The target was a beta/gamma crystallin from Kibdelosporangium aridum. The site lay across several strands and their adjoining loops, where aromatic and aliphatic side chains were mixed with polar and acidic ones. All structures and outcomes described here came from computation rather than experiment.

Target sequence: MEDQYIGKLGFEQRCADTGHLMCLYRLGNGKGAYWGTSKDVRNLEGIFYRTVGTGQNQPVKNNSESVMCALPVYKCYIYFNSGYLGNWDWLYGGEVGNLLLTWSDNASVRIRHEL

Starting nanobody (VHH): EVQLVESGGGLVQAGDSLRLSCTASGRTSSILVTAWFRQAPGKEREFVSVIKWSGGNTDYADSVRGRFSISADSAKNTVYLQMNSLKPEDTAVYYCAVLLRDYNSGYSRRGGYDHWGQGTQVTVSS

In silico complex, binder last:
Amino acid sequence: MEDQYIGKLGFEQRCADTGHLMCLYRLGNGKGAYWGTSKDVRNLEGIFYRTVGTGQNQPVKNNSESVMCALPVYKCYIYFNSGYLGNWDWLYGGEVGNLLLTWSDNASVRIRHEL
Amino acid sequence: EVQLVESGGGLVQAGDSLRLSCTASGRTSSILVTAWFRQAPGKEREFVSVIKWSGGNTDYADSVRGRFSISADSAKNTVYLQMNSLKPEDTAVYYCAVLLRDYNSGYSRRGGYDHWGQGTQVTVSS
Repeated sequence: MEDQYIGKLGFEQRCADTGHLMCLYRLGNGKGAYWGTSKDVRNLEGIFYRTVGTGQNQPVKNNSESVMCALPVYKCYIYFNSGYLGNWDWLYGGEVGNLLLTWSDNASVRIRHEL
Repeated sequence: EVQLVESGGGLVQAGDSLRLSCTASGRTSSILVTAWFRQAPGKEREFVSVIKWSGGNTDYADSVRGRFSISADSAKNTVYLQMNSLKPEDTAVYYCAVLLRDYNSGYSRRGGYDHWGQGTQVTVSS
């Protein structure tokens, strides 16, 4: 049932349609409330999930389990510490992935245009 | 240097279970992540499961989620892949791979693993 709705629930998994280059999700597999950005964010402090779903109105920092990287020409990076420091998870554009090294310990994000 | 040896493969029937082991030797204290991959004949190697040693966080490919379970025993430097409800589609050579701690380390499902085992065959008959 839920897998049948992935495309129909679009906004949670279609970060590009919102104009953002990446989204962080409260839950794994691109589920739950999400937050998107098209810019590097040096510190996720003070940013909150505002979309409908599990985690709505909770902090994004240290509270994300998955990520979508929207467009194929980009890579998306999620870092353990603020300031793009510490271990990181990364993915190519067009991918959704669960955070591993930064699972619920995400503090900064970076987007790079890669050819 | 780290060396990896997979074991536990074999021939089983659909519906059976198997447990694979990946035992590491050498500089094992630097292992950050251990993952399992598999490669069926004529197909590309595909991600199966991963575990982070510190904290025990795991992930799975959608095709095995709910059927396979990954775990680690740090005292034995061994990662296990428990495979339940096996299907003929699970037939493949299974490889383990590790990502070693660097000053700062980056993870992606797609690759960048530092060492790979030689593989163990799993064959699931109808």

Residues were numbered sequentially along each chain, with no antibody scheme, and every swap was made in the binder.

## Variant 1

L32E/Y107E was predicted to be strongly deleterious relative to the starting design. Binder L32, in CDR1, had rested against target L101. Binder Y107, in CDR3, had covered target L100 and L101 while pairing its backbone with target W88 and W90. The variant could not be placed reliably, plausibly because two carboxylates were poor partners for a leucine patch.

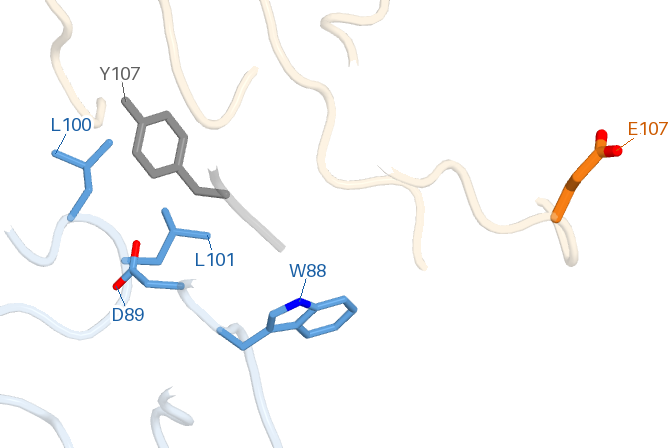
Y107E overlaid on the earlier pose, with the old side chain in gray, the new one in orange, and target W88, D89, L100 and L101 in blue. Dashes in these pictures mark polar contacts in a single prediction; a bond that most other predictions lack is treated as absent in the text.

## Variant 2

For S105D/Y107L, the predicted effect was severely deleterious. Both CDR3 positions had formed backbone hydrogen bonds, binder S105 with target N87 and W88, but no dependable complex emerged after the swaps. Leucine may have been an inadequate substitute for the broad tyrosine ring, or the new aspartate may have been repelled by target D89.

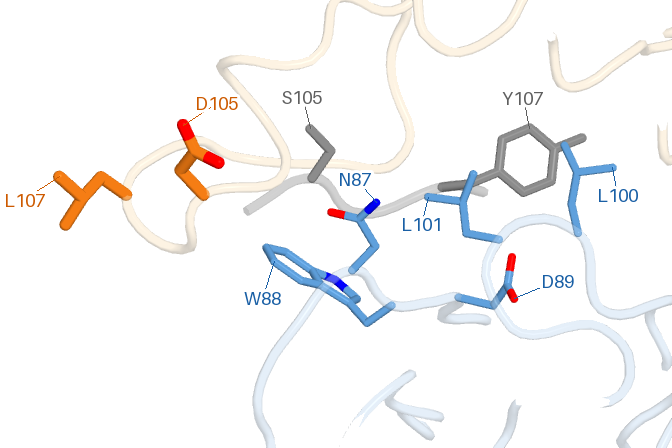
S105D/Y107L superimposed on the earlier pose, beside target N87, W88, D89, L100 and L101.

## Variant 3

D102G/Y113F was predicted to be beneficial, and both swaps were carried forward in the best design so far. Neither CDR3 position touched the target consistently before or after, although binder S108 gained a hydrogen bond to the backbone of target W90. Removing a charge and a hydroxyl may have let the loop settle differently, but the contacts did not show which swap mattered.

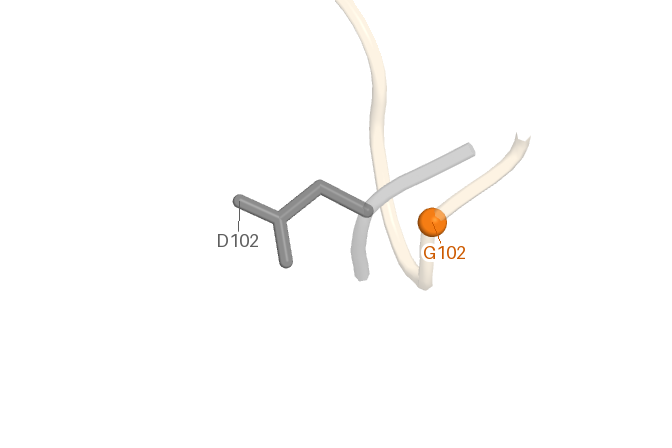
D102G, with no target residue close enough to be drawn.

## Variant 4

L32G/D59R/S105K had a beneficial predicted effect and became the best design so far, so all three swaps were kept. Binder G32 gave up the contact with target L101. In CDR2, binder D59 had hydrogen-bonded to target N98, whereas the longer arginine lay against both N98 and W103. Binder K105 preserved the backbone bonds to target N87 and W88.

The pose shifted, moving binder V50 and K52 from target L100 to W103, where K52 also bonded to the backbone. Binder V33 loosened its contact with target L100. Fuller enclosure of the tryptophan and added positive charge near an acidic surface were both plausible contributors.

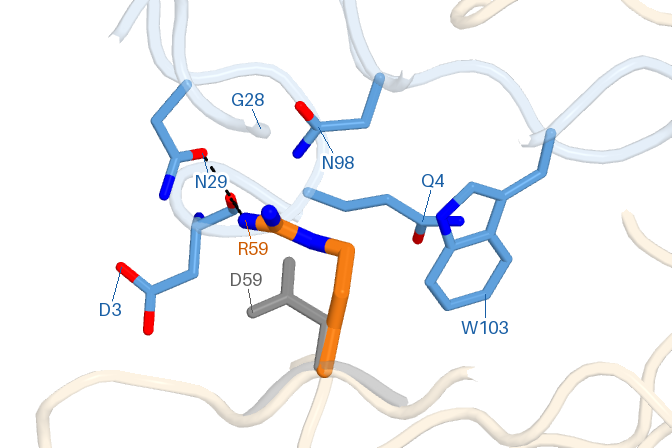
D59R among target D3, Q4, N98 and W103, with the old binder overlaid on the new pose.

## Variant 5

Prediction marked V33S/V50M/K52V as highly deleterious. Binder V33 in CDR1 had only grazed the target, but V50 and K52 in CDR2 had pressed against target W103. The lysine had also bonded to that residue's backbone and formed a salt bridge with target D105. Valine could supply neither polar interaction, which may partly explain why no credible binding mode was found.

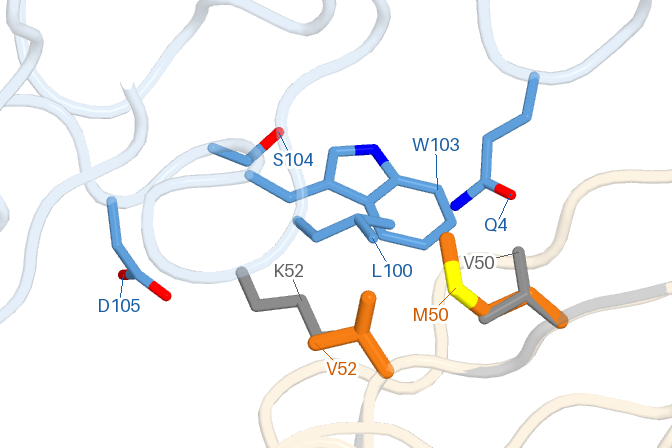
V50M/K52V laid over the earlier pose, near target L100, W103, S104 and D105.

## Variant 6

K52L/G102D/G106I was predicted to be strongly deleterious, leaving the binder's placement uncertain. Leucine removed the amine with which binder K52 had engaged target W103 and D105. In CDR3, binder G102 had by now acquired a backbone bond to target N87, while G106 skimmed target W88 and L101. Replacing these glycines could have crowded the interface or restricted the loop's shape.

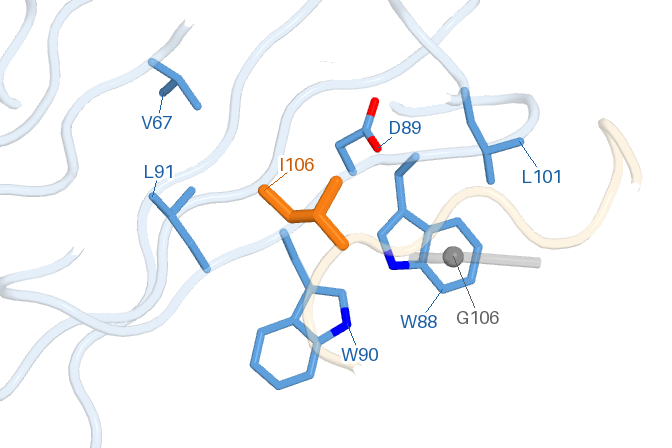
G106I set on the earlier pose, among target W88, D89, W90 and L101.

## Variant 7

The CDR3 swaps R101Y/G106Y/R109P were deleterious in the prediction. Binder Y101 sat closer against target N87 and L101 than the arginine had, while Y106 merely brushed target W90. Binder R109 had formed a salt bridge with target E95 and a hydrogen bond to the V96 backbone; proline met target Q4 instead.

In the shifted pose, binder R59 gained a salt bridge with target E65, but binder R110 lost its own with E95 and N104 left target W88. The new contacts apparently did not compensate.

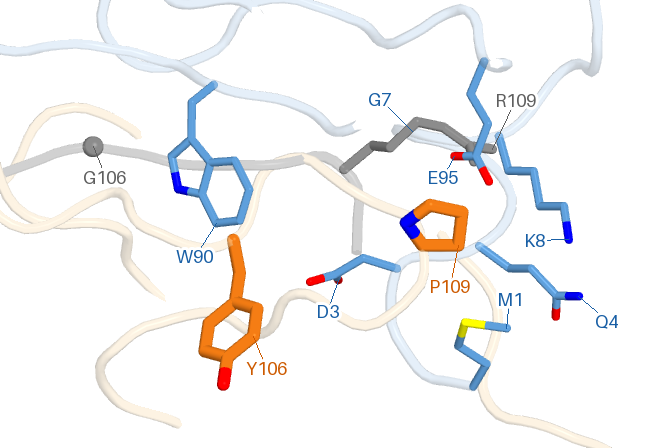
G106Y/R109P with target Q4, W90 and E95, the old binder superimposed on the new pose.

## Variant 8

A large deleterious effect was predicted for T58V/L100Y/R110K. Binder positions 58 and 100 stayed at the margins of target W103 and L101, respectively. Binder R110 had leaned on target Y92 and paired with E95, whereas lysine found no stable partner. The binder moved, and its K105 lost the backbone bonds to target N87 and W88. Charge alone may not have replaced arginine's flat guanidinium group, though the other swaps could also have contributed.

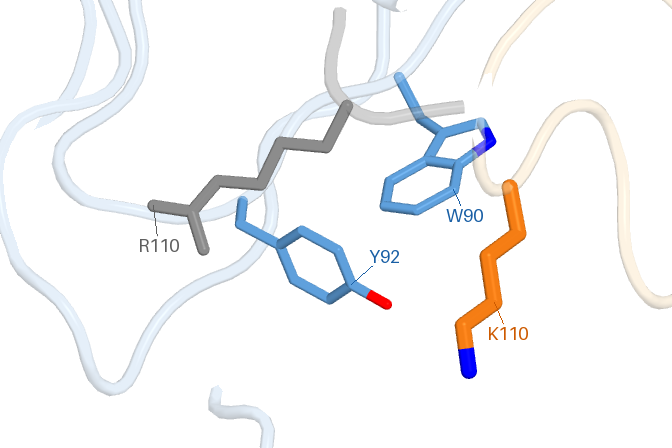
R110K beside target W90 and Y92, with the old binder placed on the new pose.

## Variant 9

G102P/Y107G/R109P came out as severely deleterious in the prediction, with no trustworthy pose. Glycine removed the ring that had covered target L100 and L101, and proline at binder position 109 removed a partner for target E95. Because proline restricts the backbone and lacks an amide hydrogen, the two prolines may also have distorted CDR3.

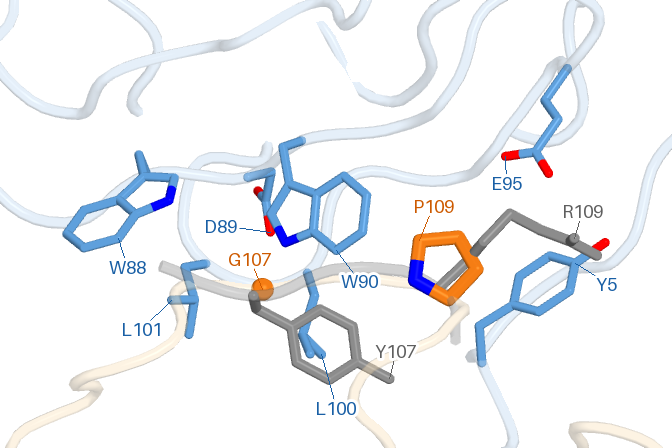
Y107G/R109P with target W88, W90, E95, L100 and L101.

## Variant 10

L99M/K105L/R109W was predicted to be highly deleterious. Binder L99 had nestled against target L100 and L101, binder K105 had bonded through its backbone, and binder R109 had paired with target E95. The loss of two positive charges from CDR3 was one possible cause, but the complex was too uncertain to reveal new contacts.

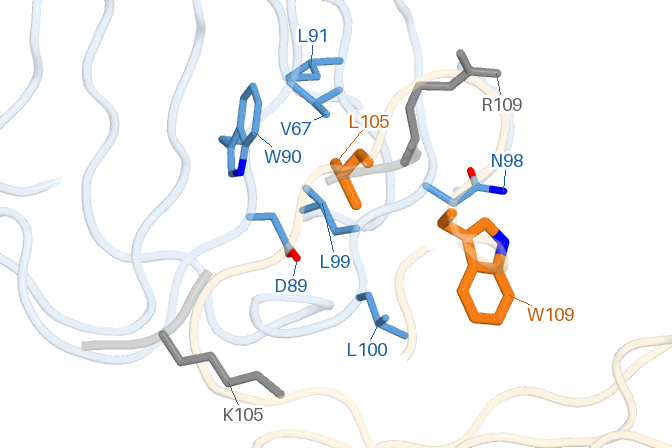
K105L/R109W with target D89, W90, N98 and L100.

## Variant 11

R59D/K105S restored two starting residues, and its predicted effect was strongly deleterious. Binder D59 still touched target W103 but exchanged N98 for packing and a hydrogen bond with target Y5. Binder S105 made the same backbone bonds as lysine. These modest changes hardly explained so large a drop, which may have reflected longer-range electrostatics. At least one of binder R59 and K105 evidently mattered in this background.

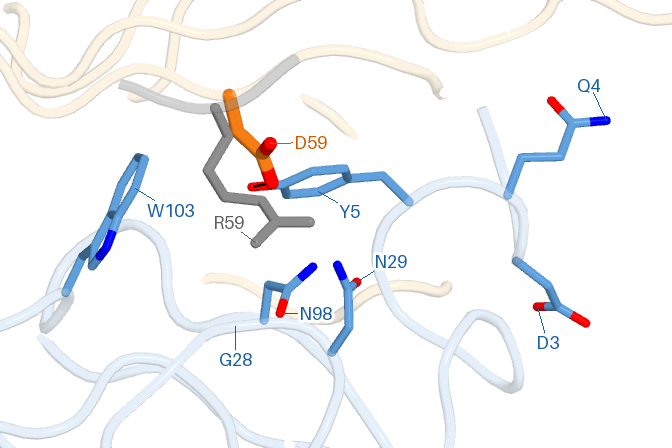
R59D among target D3, Y5, N98 and W103.

## Variant 12

With N57D/Y107H/R110K, the predicted outcome was deleterious. Binder D57 stayed against target W103. Binder H107 kept the backbone pairing with target W88 and W90, but its smaller ring covered only L101 of the two target leucines. Binder K110 left target Y92 and E95 for glancing contacts with M1 and E2, and binder N104 lost target W88. Intact backbone pairing seemed insufficient once the surrounding side-chain contacts thinned.

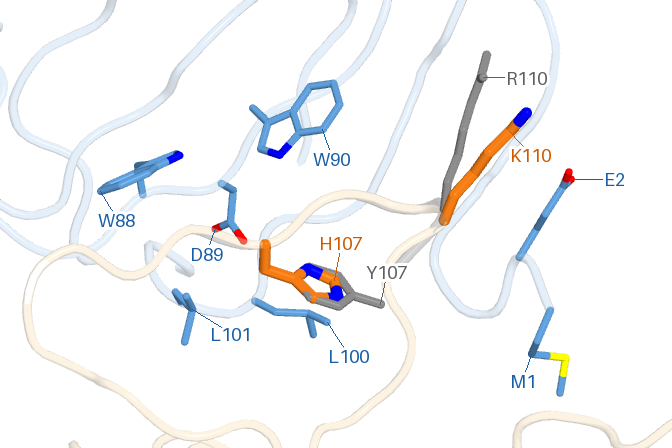
Y107H/R110K with target M1, E2, W88, W90, L100 and L101.

## Variant 13

G106D/Y107H was predicted to be deleterious by a wide margin. Binder D106 scarcely reached target W88. As the pose changed, binder H107 abandoned the original backbone pairing, bonding to target K75 and Y77 and lying against Y77, Y79 and W88. Binder K105 lost its backbone bonds too. Since histidine had preserved the pairing in variant 12, the aspartate, alone or in combination, was the likelier source of the displacement.

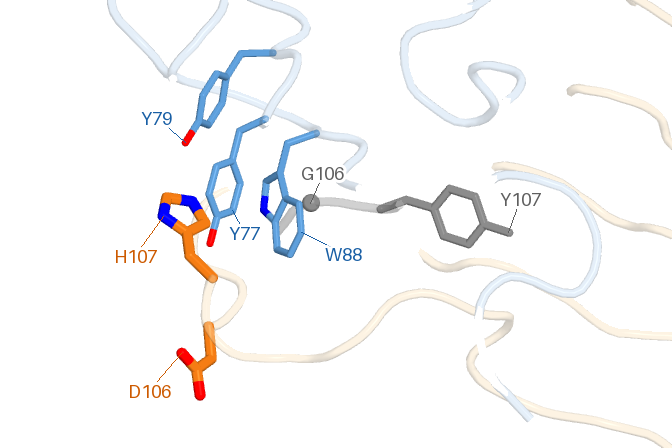
G106D/Y107H near target Y77, Y79 and W88, with the old binder laid over the new pose.

## Variant 14

The prediction for R59M/G102N/R109W was a deleterious change. Binder M59 retained contact with target N98 and W103, but binder N102 lost the backbone bond to target N87, and N104 slipped off target W88. Binder W109 touched target E95 and G97 and offered E95 a hydrogen bond in place of the salt bridge. Neutral side chains thus preserved much of the packing, suggesting that the cost lay in lost charge or altered loop geometry.

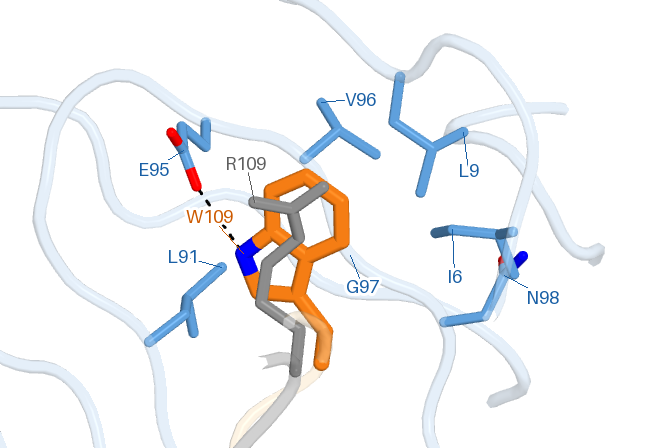
R109W beside target E95, V96, G97 and N98.

## Variant 15

L100V/Y107R/R110N was predicted to be deleterious. Binder position 100 remained peripheral. Binder R107 lost both the backbone pairing and the target leucines, only grazing target W90, while N110 drifted from target Y92 and E95 toward E2 and D3. In the altered pose, binder V33 reached the leucines and R59 paired with target E65, but binder K105 lost its backbone bonds. Arginine probably suited the nonpolar patch less well than tyrosine.

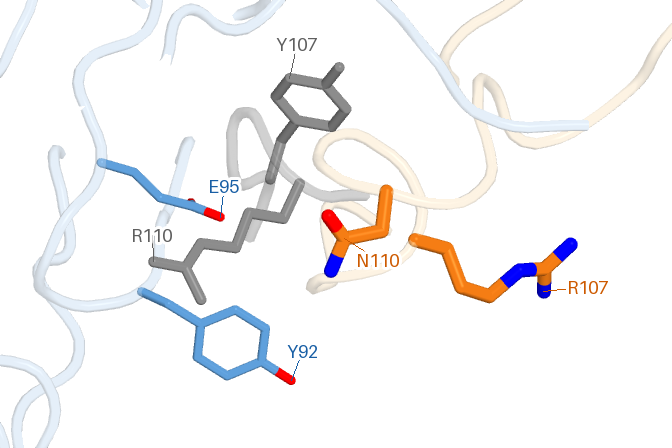
Y107R/R110N with target Y92 and E95, the old binder overlaid on the new pose.

## Variant 16

R59Q/N104G/G106I had a strongly deleterious predicted effect and yielded no reliable arrangement. Glutamine removed the charge beside target N98 and W103, and glycine removed the side chain with which binder N104 had met target W88. Isoleucine added branched bulk next to the paired CDR3 backbone. Every variant that replaced binder G106 fared worse, consistent with a need for glycine, although none changed it alone.

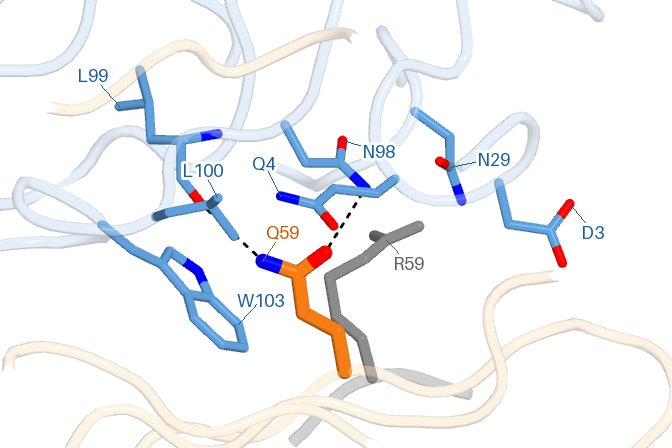
R59Q superimposed on the earlier pose, near target D3, Q4, N98 and W103.

## The resulting design

Variant 4 was the best overall, carrying L32G/D59R/D102G/S105K/Y113F. Together these swaps were predicted to be strongly beneficial relative to the start, although confidence in the modelled interface was only moderate.

Final sequence: EVQLVESGGGLVQAGDSLRLSCTASGRTSSIGVTAWFRQAPGKEREFVSVIKWSGGNTRYADSVRGRFSISADSAKNTVYLQMNSLKPEDTAVYYCAVLLRGYNKGYSRRGGFDHWGQGTQVTVSS

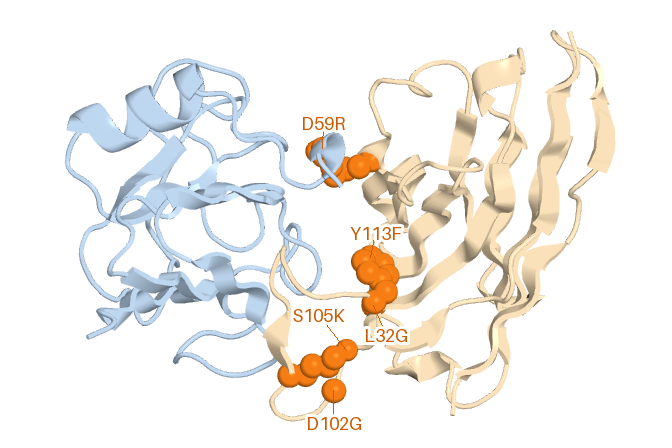
The whole final complex, with the target in pale blue, the binder in pale orange and the side chains that differ from the start as orange spheres.

## What the predictions favored

The predictions favored a CDR3 whose backbone, at binder positions 102, 105 and 107, bonded along target N87, W88 and W90. Tyrosine was the preferred residue at 107, forming a hydrophobic cover over the target's L100 and L101 together with binder L99 and F113. Arginines at binder positions 109 and 110 complemented target E95, the latter also meeting Y92.

In CDR2, binder V50, K52, N57 and R59 surrounded target W103, with the lysine also reaching target D105. Long, positive side chains were favored at binder position 52 and, as a pair, at 59 and 105. Because swaps always came in groups, these individual preferences remained inferences. The changes to avoid were those that removed these positive charges, put acidic residues against the leucine patch, replaced binder Y107 or R110, or burdened CDR3 with prolines or with larger residues at G102 and G106.